# Interface substitutions in a minibinder against a DUF3601 protein

The target was a DUF3601 domain-containing protein from Gammaproteobacteria.

Target sequence: MLSGVGIDRGYLQENYQIFEAGCSYRVLNGFSDYRRMRYKKGDELTFIGSNFVPYEDGLSLFFSFKGNERQIMLCVREGFQINIAHNLSSYFERVHSNPR

Starting binder sequence: MKSREERKREGLKEWIRLGLLAIEYKEQGRGEEAKEAVKRFNMIASEFPEILQEAVKSQAENGLTFREYLEEARRQ

The two are predicted to dock like this:
């Protein structure tokens, strides 16, 4: 249960699967995270880092979004977040900042 | 000097221990100790990113909670 939790950054990992710190990503399919924050197709986010909380089965992906830090919280075991957490490349694509 | 493989093997054992410790501290209402264990747990995952990624994939494939995954991994 994640009730009443503020942002808990713990130690952040700079790499998680397709995500690398400092790189930007575009949402491919709309979804809502564990706290019902909605992200829509076309949203662009810059990855900051991730952490995992074992007693919550909780993957947190931290991004900069529209100039603000956002925490995308995904439960890796239950609900519709399991589909997102295990299919990240279906929900995000890396944005190539280099014109080539 | 230890190889990356040796450091990863040692790190994996400590990562499993810390994950289970964080769970136990949380169950005991020892929230601050649980947070410190989580911090150390994530430091190891930062050095060896494949550990967590493999665990999350295996957990899903086998229908396990993360606790069950860690308990099984400790037995190996």
């Amino acid at each position: 249960m994640l009730s009443g939790v503020g942002i808990d950054r713990g130690y952040l990992q700079e790499n998680y699967q397709i995500f690398e710190a400092g790189c930007s990503y575009r949402v491919l399919n709309g979804f809502s995270d564990y706290r019902r924050m909605r992200y829509k197709k076309g949203d662009e986010l810059t990855f900051i880092g991730s952490n995992f909380v074992p007693y919550e089965d909780g993957l947190s992906l931290f991004f900069s979004f529209k100039g603000n830090e956002r925490q995308i919280m995904l439960c890796v075991r239950e609900g519709f977040q399991i589909n997102i957490a295990h299919n990240l490349s279906s929900y995000f694509e890396r944005v190539h900042s280099n014109p080539r | 000097m230890k190889s990356r493989e040796e450091r990863k093997r040692e790190g994996l054992k400590e990562w499993i221990r810390l994950g289970l410790l964080a769970i136990e501290y949380k169950e005991q209402g020892r929230g601050e100790e649980a947070k410190e264990a989580v911090k150390r747990f994530n430091m190891i995952a930062s050095e060896f990113p494949e550990i967590l990624q493999e665990a999350v994939k295996s957990q899903a494939e086998n229908g396990l909670t993360f606790r069950e995954y860690l308990e099984e991994a400790r037995r190996q």

All structures and binding effects were computed, and none was tested experimentally.

## The surface around target Phe52

The first design, Val56Ile, was classified as affinity-enhancing in the prediction and became the parent sequence. In binder helix 3, valine had contacted target Val76. Isoleucine kept that contact, reached target Phe52 and formed a backbone hydrogen bond to target His86. Its extra carbon probably filled this hydrophobic surface better.

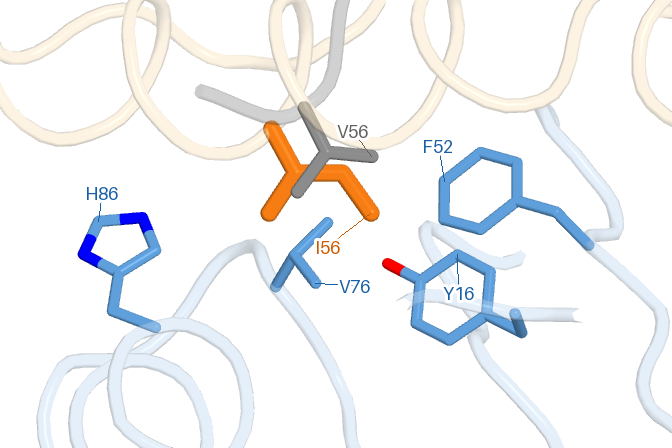
Val56Ile beside target Tyr16, Phe52, Val76 and His86, with the old side chain gray, the new one orange and target residues blue. Only one of the repeated predictions is pictured each time, with dashes for its possible hydrogen bonds; some don't hold up in repeat predictions, and the text doesn't count them.

Carrying Lys39Ile + Phe66Ile, the binder was predicted to bind more strongly than the parent sequence, and both substitutions were kept. In helix 2, Ile39 rested against target Tyr11, which lysine had only grazed. In helix 4, Ile66 still met target Phe52 and Pro54 and also packed against Asp57, while binder Gln59 gained a hydrogen bond to that aspartate. Either substitution could have supplied the benefit.

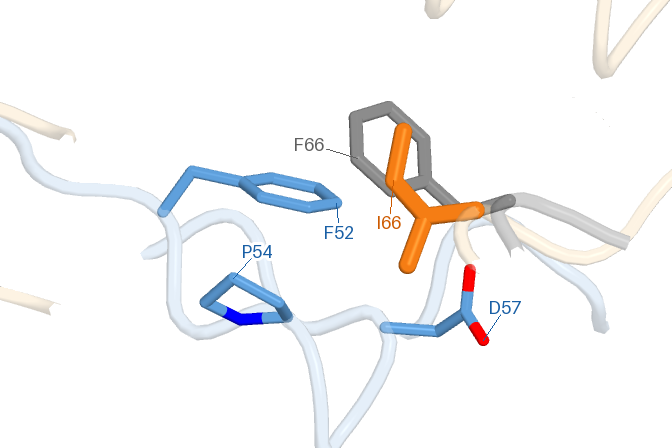
Phe66Ile with target Phe52, Pro54 and Asp57.

Met43Glu + Ile66Phe rendered the binder less potent in modeled binding and was discarded. Glu43 in helix 2 preserved the contact with target Tyr11 but placed a charge beside its ring. With phenylalanine restored at position 66, both the packing against target Asp57 and the hydrogen bond from binder Gln59 disappeared, suggesting that the smaller isoleucine fitted better.

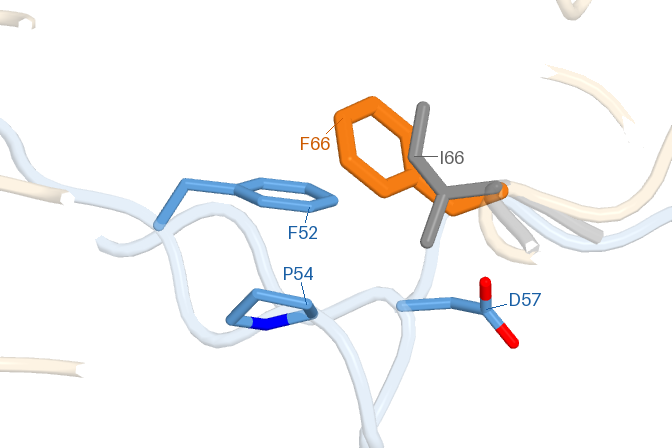
Ile66Phe with target Phe52, Pro54 and Asp57.

When introduced into the parent sequence, Ile56Val + Ile66Phe greatly impaired predicted binding. Binder position 56 shifted from target Leu59 to Val76, and position 66 again stopped packing against target Asp57. Other contacts with target Tyr11, Tyr16 and Gln17 were lost. Both isoleucines were retained.

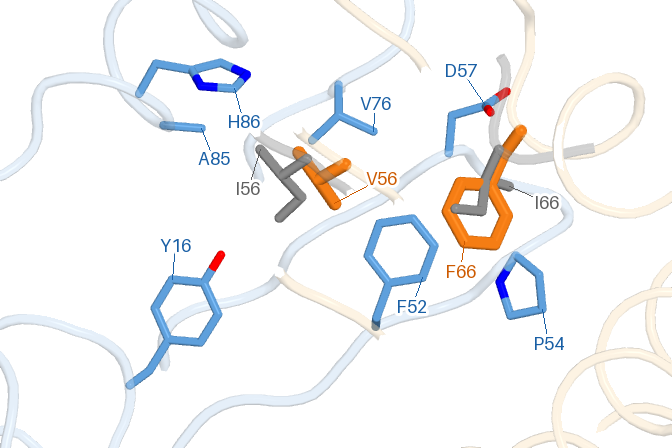
Ile56Val + Ile66Phe among target residues including Phe52, Pro54, Asp57 and Val76.

## Target Pro54, Tyr55 and the Tyr11–Gln17 loop

Val38Met + Lys57Gln was computed to be affinity-reducing and was not kept. In helix 2, Val38 had spanned target Val53, Pro54 and Tyr55, whereas the unbranched methionine missed Val53. In helix 3, Gln57 only brushed target His86, against which lysine had lain. Looser packing at either site may have been responsible.

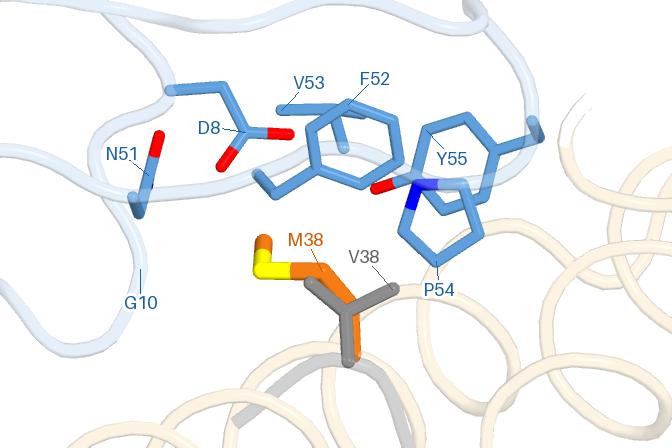
Val38Met near target residues including Val53, Pro54 and Tyr55.

With Ile23Met, the predicted interaction roughly matched that of the parent sequence, which stayed unchanged. Both side chains reached from helix 1 to target Pro54 and Tyr55, so either hydrophobic shape appeared adequate.

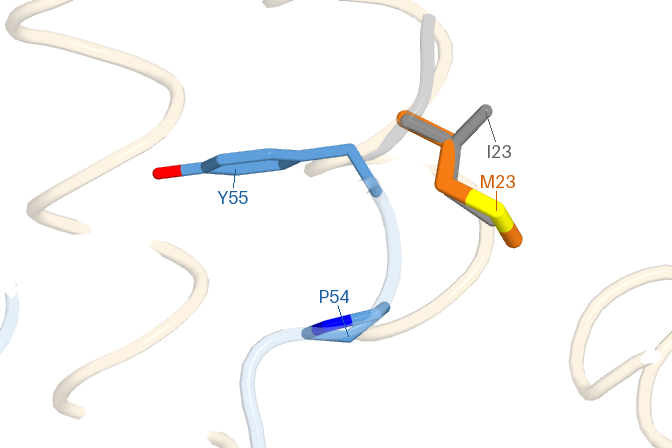
Ile23Met with target Pro54 and Tyr55.

Ala45Gln + Gln53Leu left the modeled binder about as potent as before and was not adopted. Gln45 in helix 2 turned a marginal contact with target Gln13 into a hydrogen bond, and Leu53 in helix 3 maintained packing against target Gln17. The new bond may only have repaid the cost of displacing water.

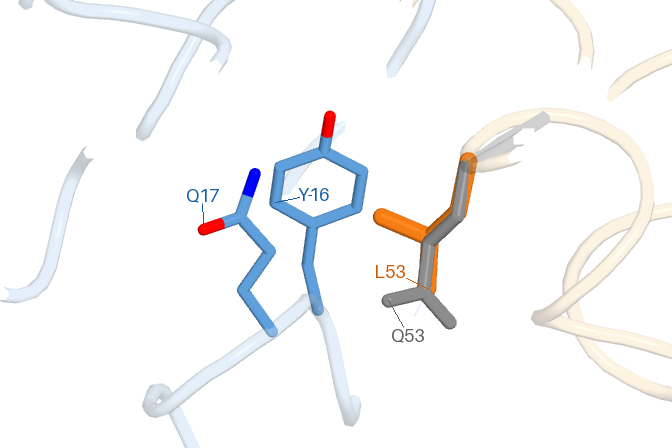
Gln53Leu with target Tyr16 and Gln17.

Introducing Met43Glu + Ile66Arg severely impaired predicted binding, and the pair was discarded. Binder Met43 had covered target Tyr11, and binder Ile66 had met target Phe52, Pro54 and Asp57. Charges plausibly suited these largely hydrophobic sites poorly, but the complex could not be modeled reliably enough to assign new contacts.

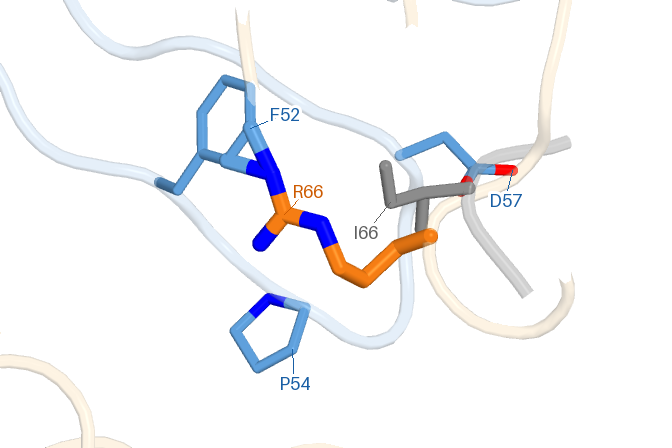
Ile66Arg with target Phe52, Pro54 and Asp57.

Leu52Lys + Lys57Thr, both in helix 3, was predicted to be strongly affinity-reducing and was dropped. Binder Lys52 stayed against target Tyr16 and hydrogen-bonded to Gln13 and Ser50, but lost leucine's contact with target Phe52. Binder Thr57 no longer reached target His86. The polar bonds apparently did not compensate for the lost aromatic packing.

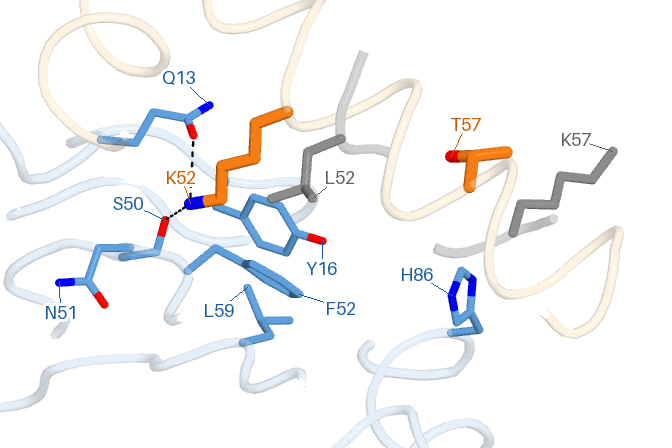
Leu52Lys + Lys57Thr near target residues including Gln13, Tyr16, Ser50, Phe52 and His86.

## The target segment from Phe52 to Gly58

Carrying Ala22Leu + Lys26Leu in helix 1, the binder formed a far weaker predicted interaction, so the parent sequence was retained. Position 22 moved from target Tyr55 to Pro54, while Leu26 added contacts with target Leu2 and Ile7. Binder Ile23 and Ala34 also lost target Tyr55, although binder Glu27 gained it. The leucines may have disrupted the fit around this ring.

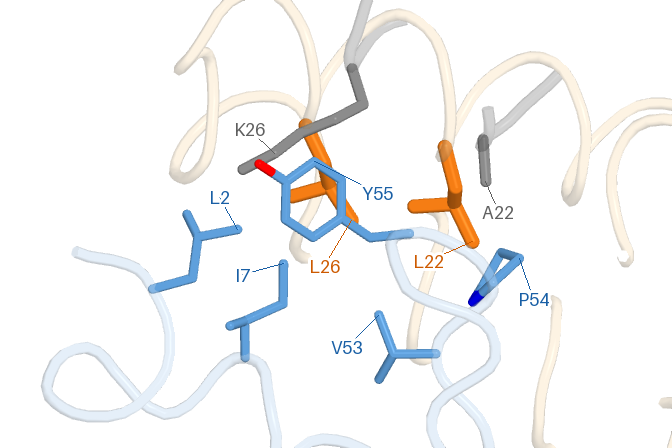
Ala22Leu + Lys26Leu with target Leu2, Ile7, Val53, Pro54 and Tyr55.

Leu52Ile + Ile66Lys made the binder much less potent in predicted binding and was rejected. Binder Ile52 kept target Phe52 but lost Tyr16. Binder Lys66 hydrogen-bonded to the backbone of target Val53, Glu56 and Gly58. Burying its charge may have cost more than these bonds returned, although the two substitutions were not separated.

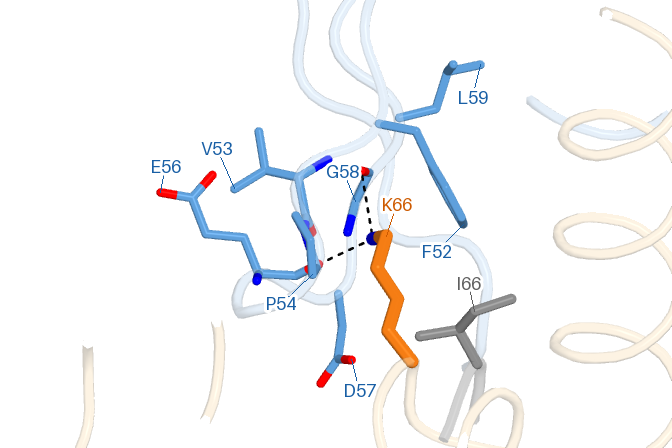
Ile66Lys near target residues including Phe52, Val53, Glu56 and Gly58.

When introduced together, Ile23Met + Gln53Ala improved predicted binding, giving a new parent sequence. Binder Met23 still contacted target Pro54 and Tyr55, and binder Ala53 still met target Gln17. Binder Ala45 gained a backbone hydrogen bond to target Gln13. Because Ile23Met alone had been neutral, the gain probably came from Gln53Ala or the combination, perhaps because alanine let the target loop settle closer.

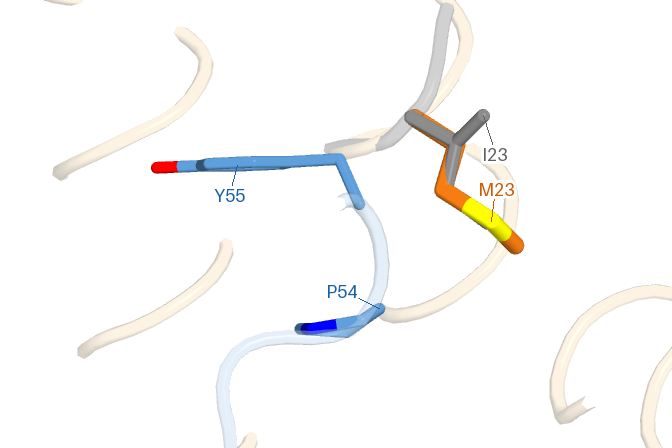
Ile23Met beside target Pro54 and Tyr55.

Ala34Thr + Phe41Leu, both in helix 2, was classed as reducing predicted affinity and was not kept. Binder Thr34 remained against target Tyr55, but binder Leu41 kept only target Pro54 and lost Phe52. Binder Trp15 contacted that ring instead, while binder Val38 and Gln59 lost contacts. Leucine may have been too small to replace the aromatic side chain.

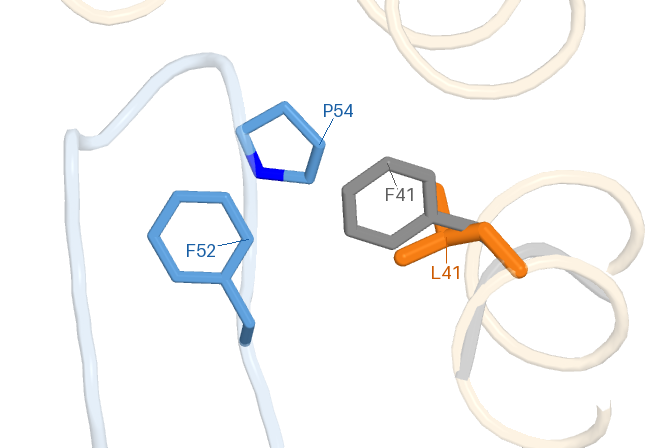
Phe41Leu with target Phe52 and Pro54.

## The loop around target Gln13

With Leu52Phe, the binder's modeled interaction was weaker than that of the parent sequence, so leucine stayed. The new ring still contacted target Tyr16 and Phe52, and binder Asn42 gained a hydrogen bond to target Gln13. However, binder Ala45, Ala53 and Ile56 lost their respective interactions with target Gln13, Gln17 and Ala85, suggesting that the added bulk displaced its neighbors.

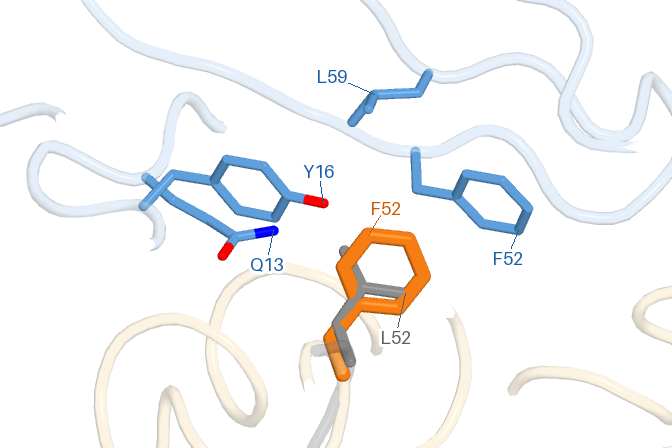
Binder Leu52Phe with target Gln13, Tyr16, Phe52 and Leu59.

Asn42Trp + Ser46Asn, in helix 2, lowered the predicted binding potency and was discarded. Binder Trp42 preserved contacts with target Tyr11, Asn51 and the Phe52 backbone. Binder Asn46 traded packing against target Tyr11 and Gln13 for hydrogen bonds to the backbone of target Gly10 and Gln13. Gains and losses elsewhere were mixed, leaving no clear explanation.

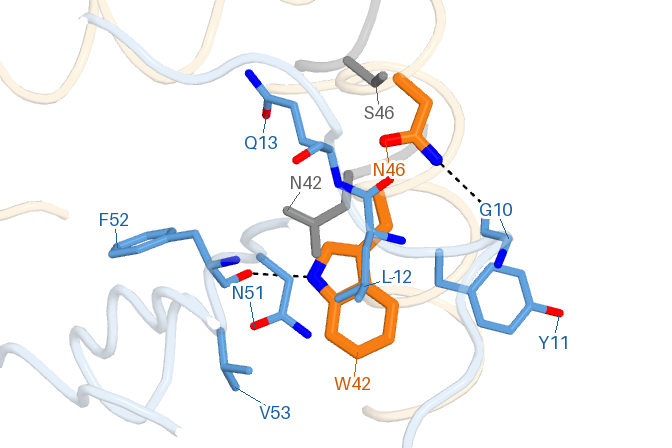
Asn42Trp + Ser46Asn near target residues including Gly10, Tyr11, Gln13, Asn51 and Phe52.

When introduced into this binder, Ala45Asn had no appreciable effect on predicted binding and was not adopted. Both residues bonded to target Gln13 through their backbone, which may explain why the side chain mattered little.

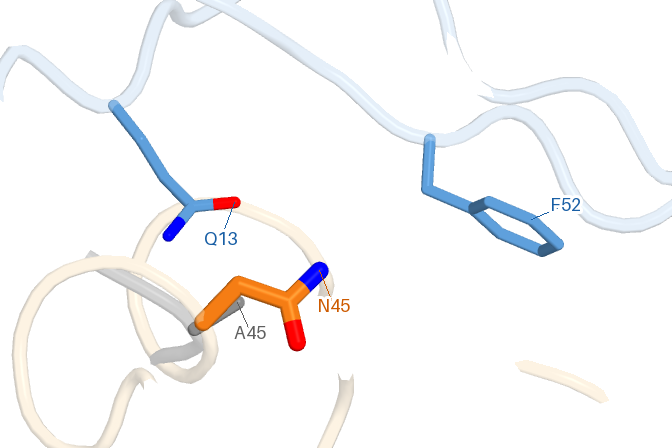
Ala45Asn with target Gln13 and Phe52.

## The whole interface

The best design carried Ile23Met + Lys39Ile + Gln53Ala + Val56Ile + Phe66Ile. It had a confidently modeled interface and was predicted to bind far better than the starting binder.

Final sequence: MKSREERKREGLKEWIRLGLLAMEYKEQGRGEEAKEAVIRFNMIASEFPEILAEAIKSQAENGLTIREYLEEARRQ

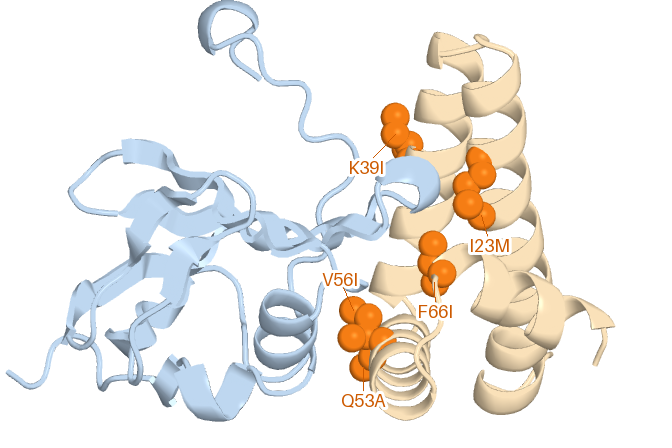
The final complex, with the target pale blue, the binder pale orange and side chains that differ from the start as orange spheres.

The predictions favored closely fitted hydrophobic side chains around target Phe52 and Pro54: aromatic Phe41, aliphatic Leu52 and compact Ile66 on the binder, with Ile56 extending toward target Val76 and Ala85. They also favored surrounding target Tyr55 with small Ala22 and Ala34, branched Val38, long Lys26 and either methionine or isoleucine at binder position 23.

Along the target's Tyr11–Gln17 loop, the preferred binder had Asn42, Met43 and small residues at positions 46 and 53, while position 45 tolerated amides. Binder Lys57 lay against target His86, and binder Gln59 supplied a hydrogen bond to target Asp57.

The predictions disfavored charges at binder positions 43, 52 and 66, phenylalanine at 52 or 66, and leucines at 22 and 26, although most of this evidence came from paired substitutions. Designs that gained side-chain hydrogen bonds at the expense of established packing were predicted to bind more weakly.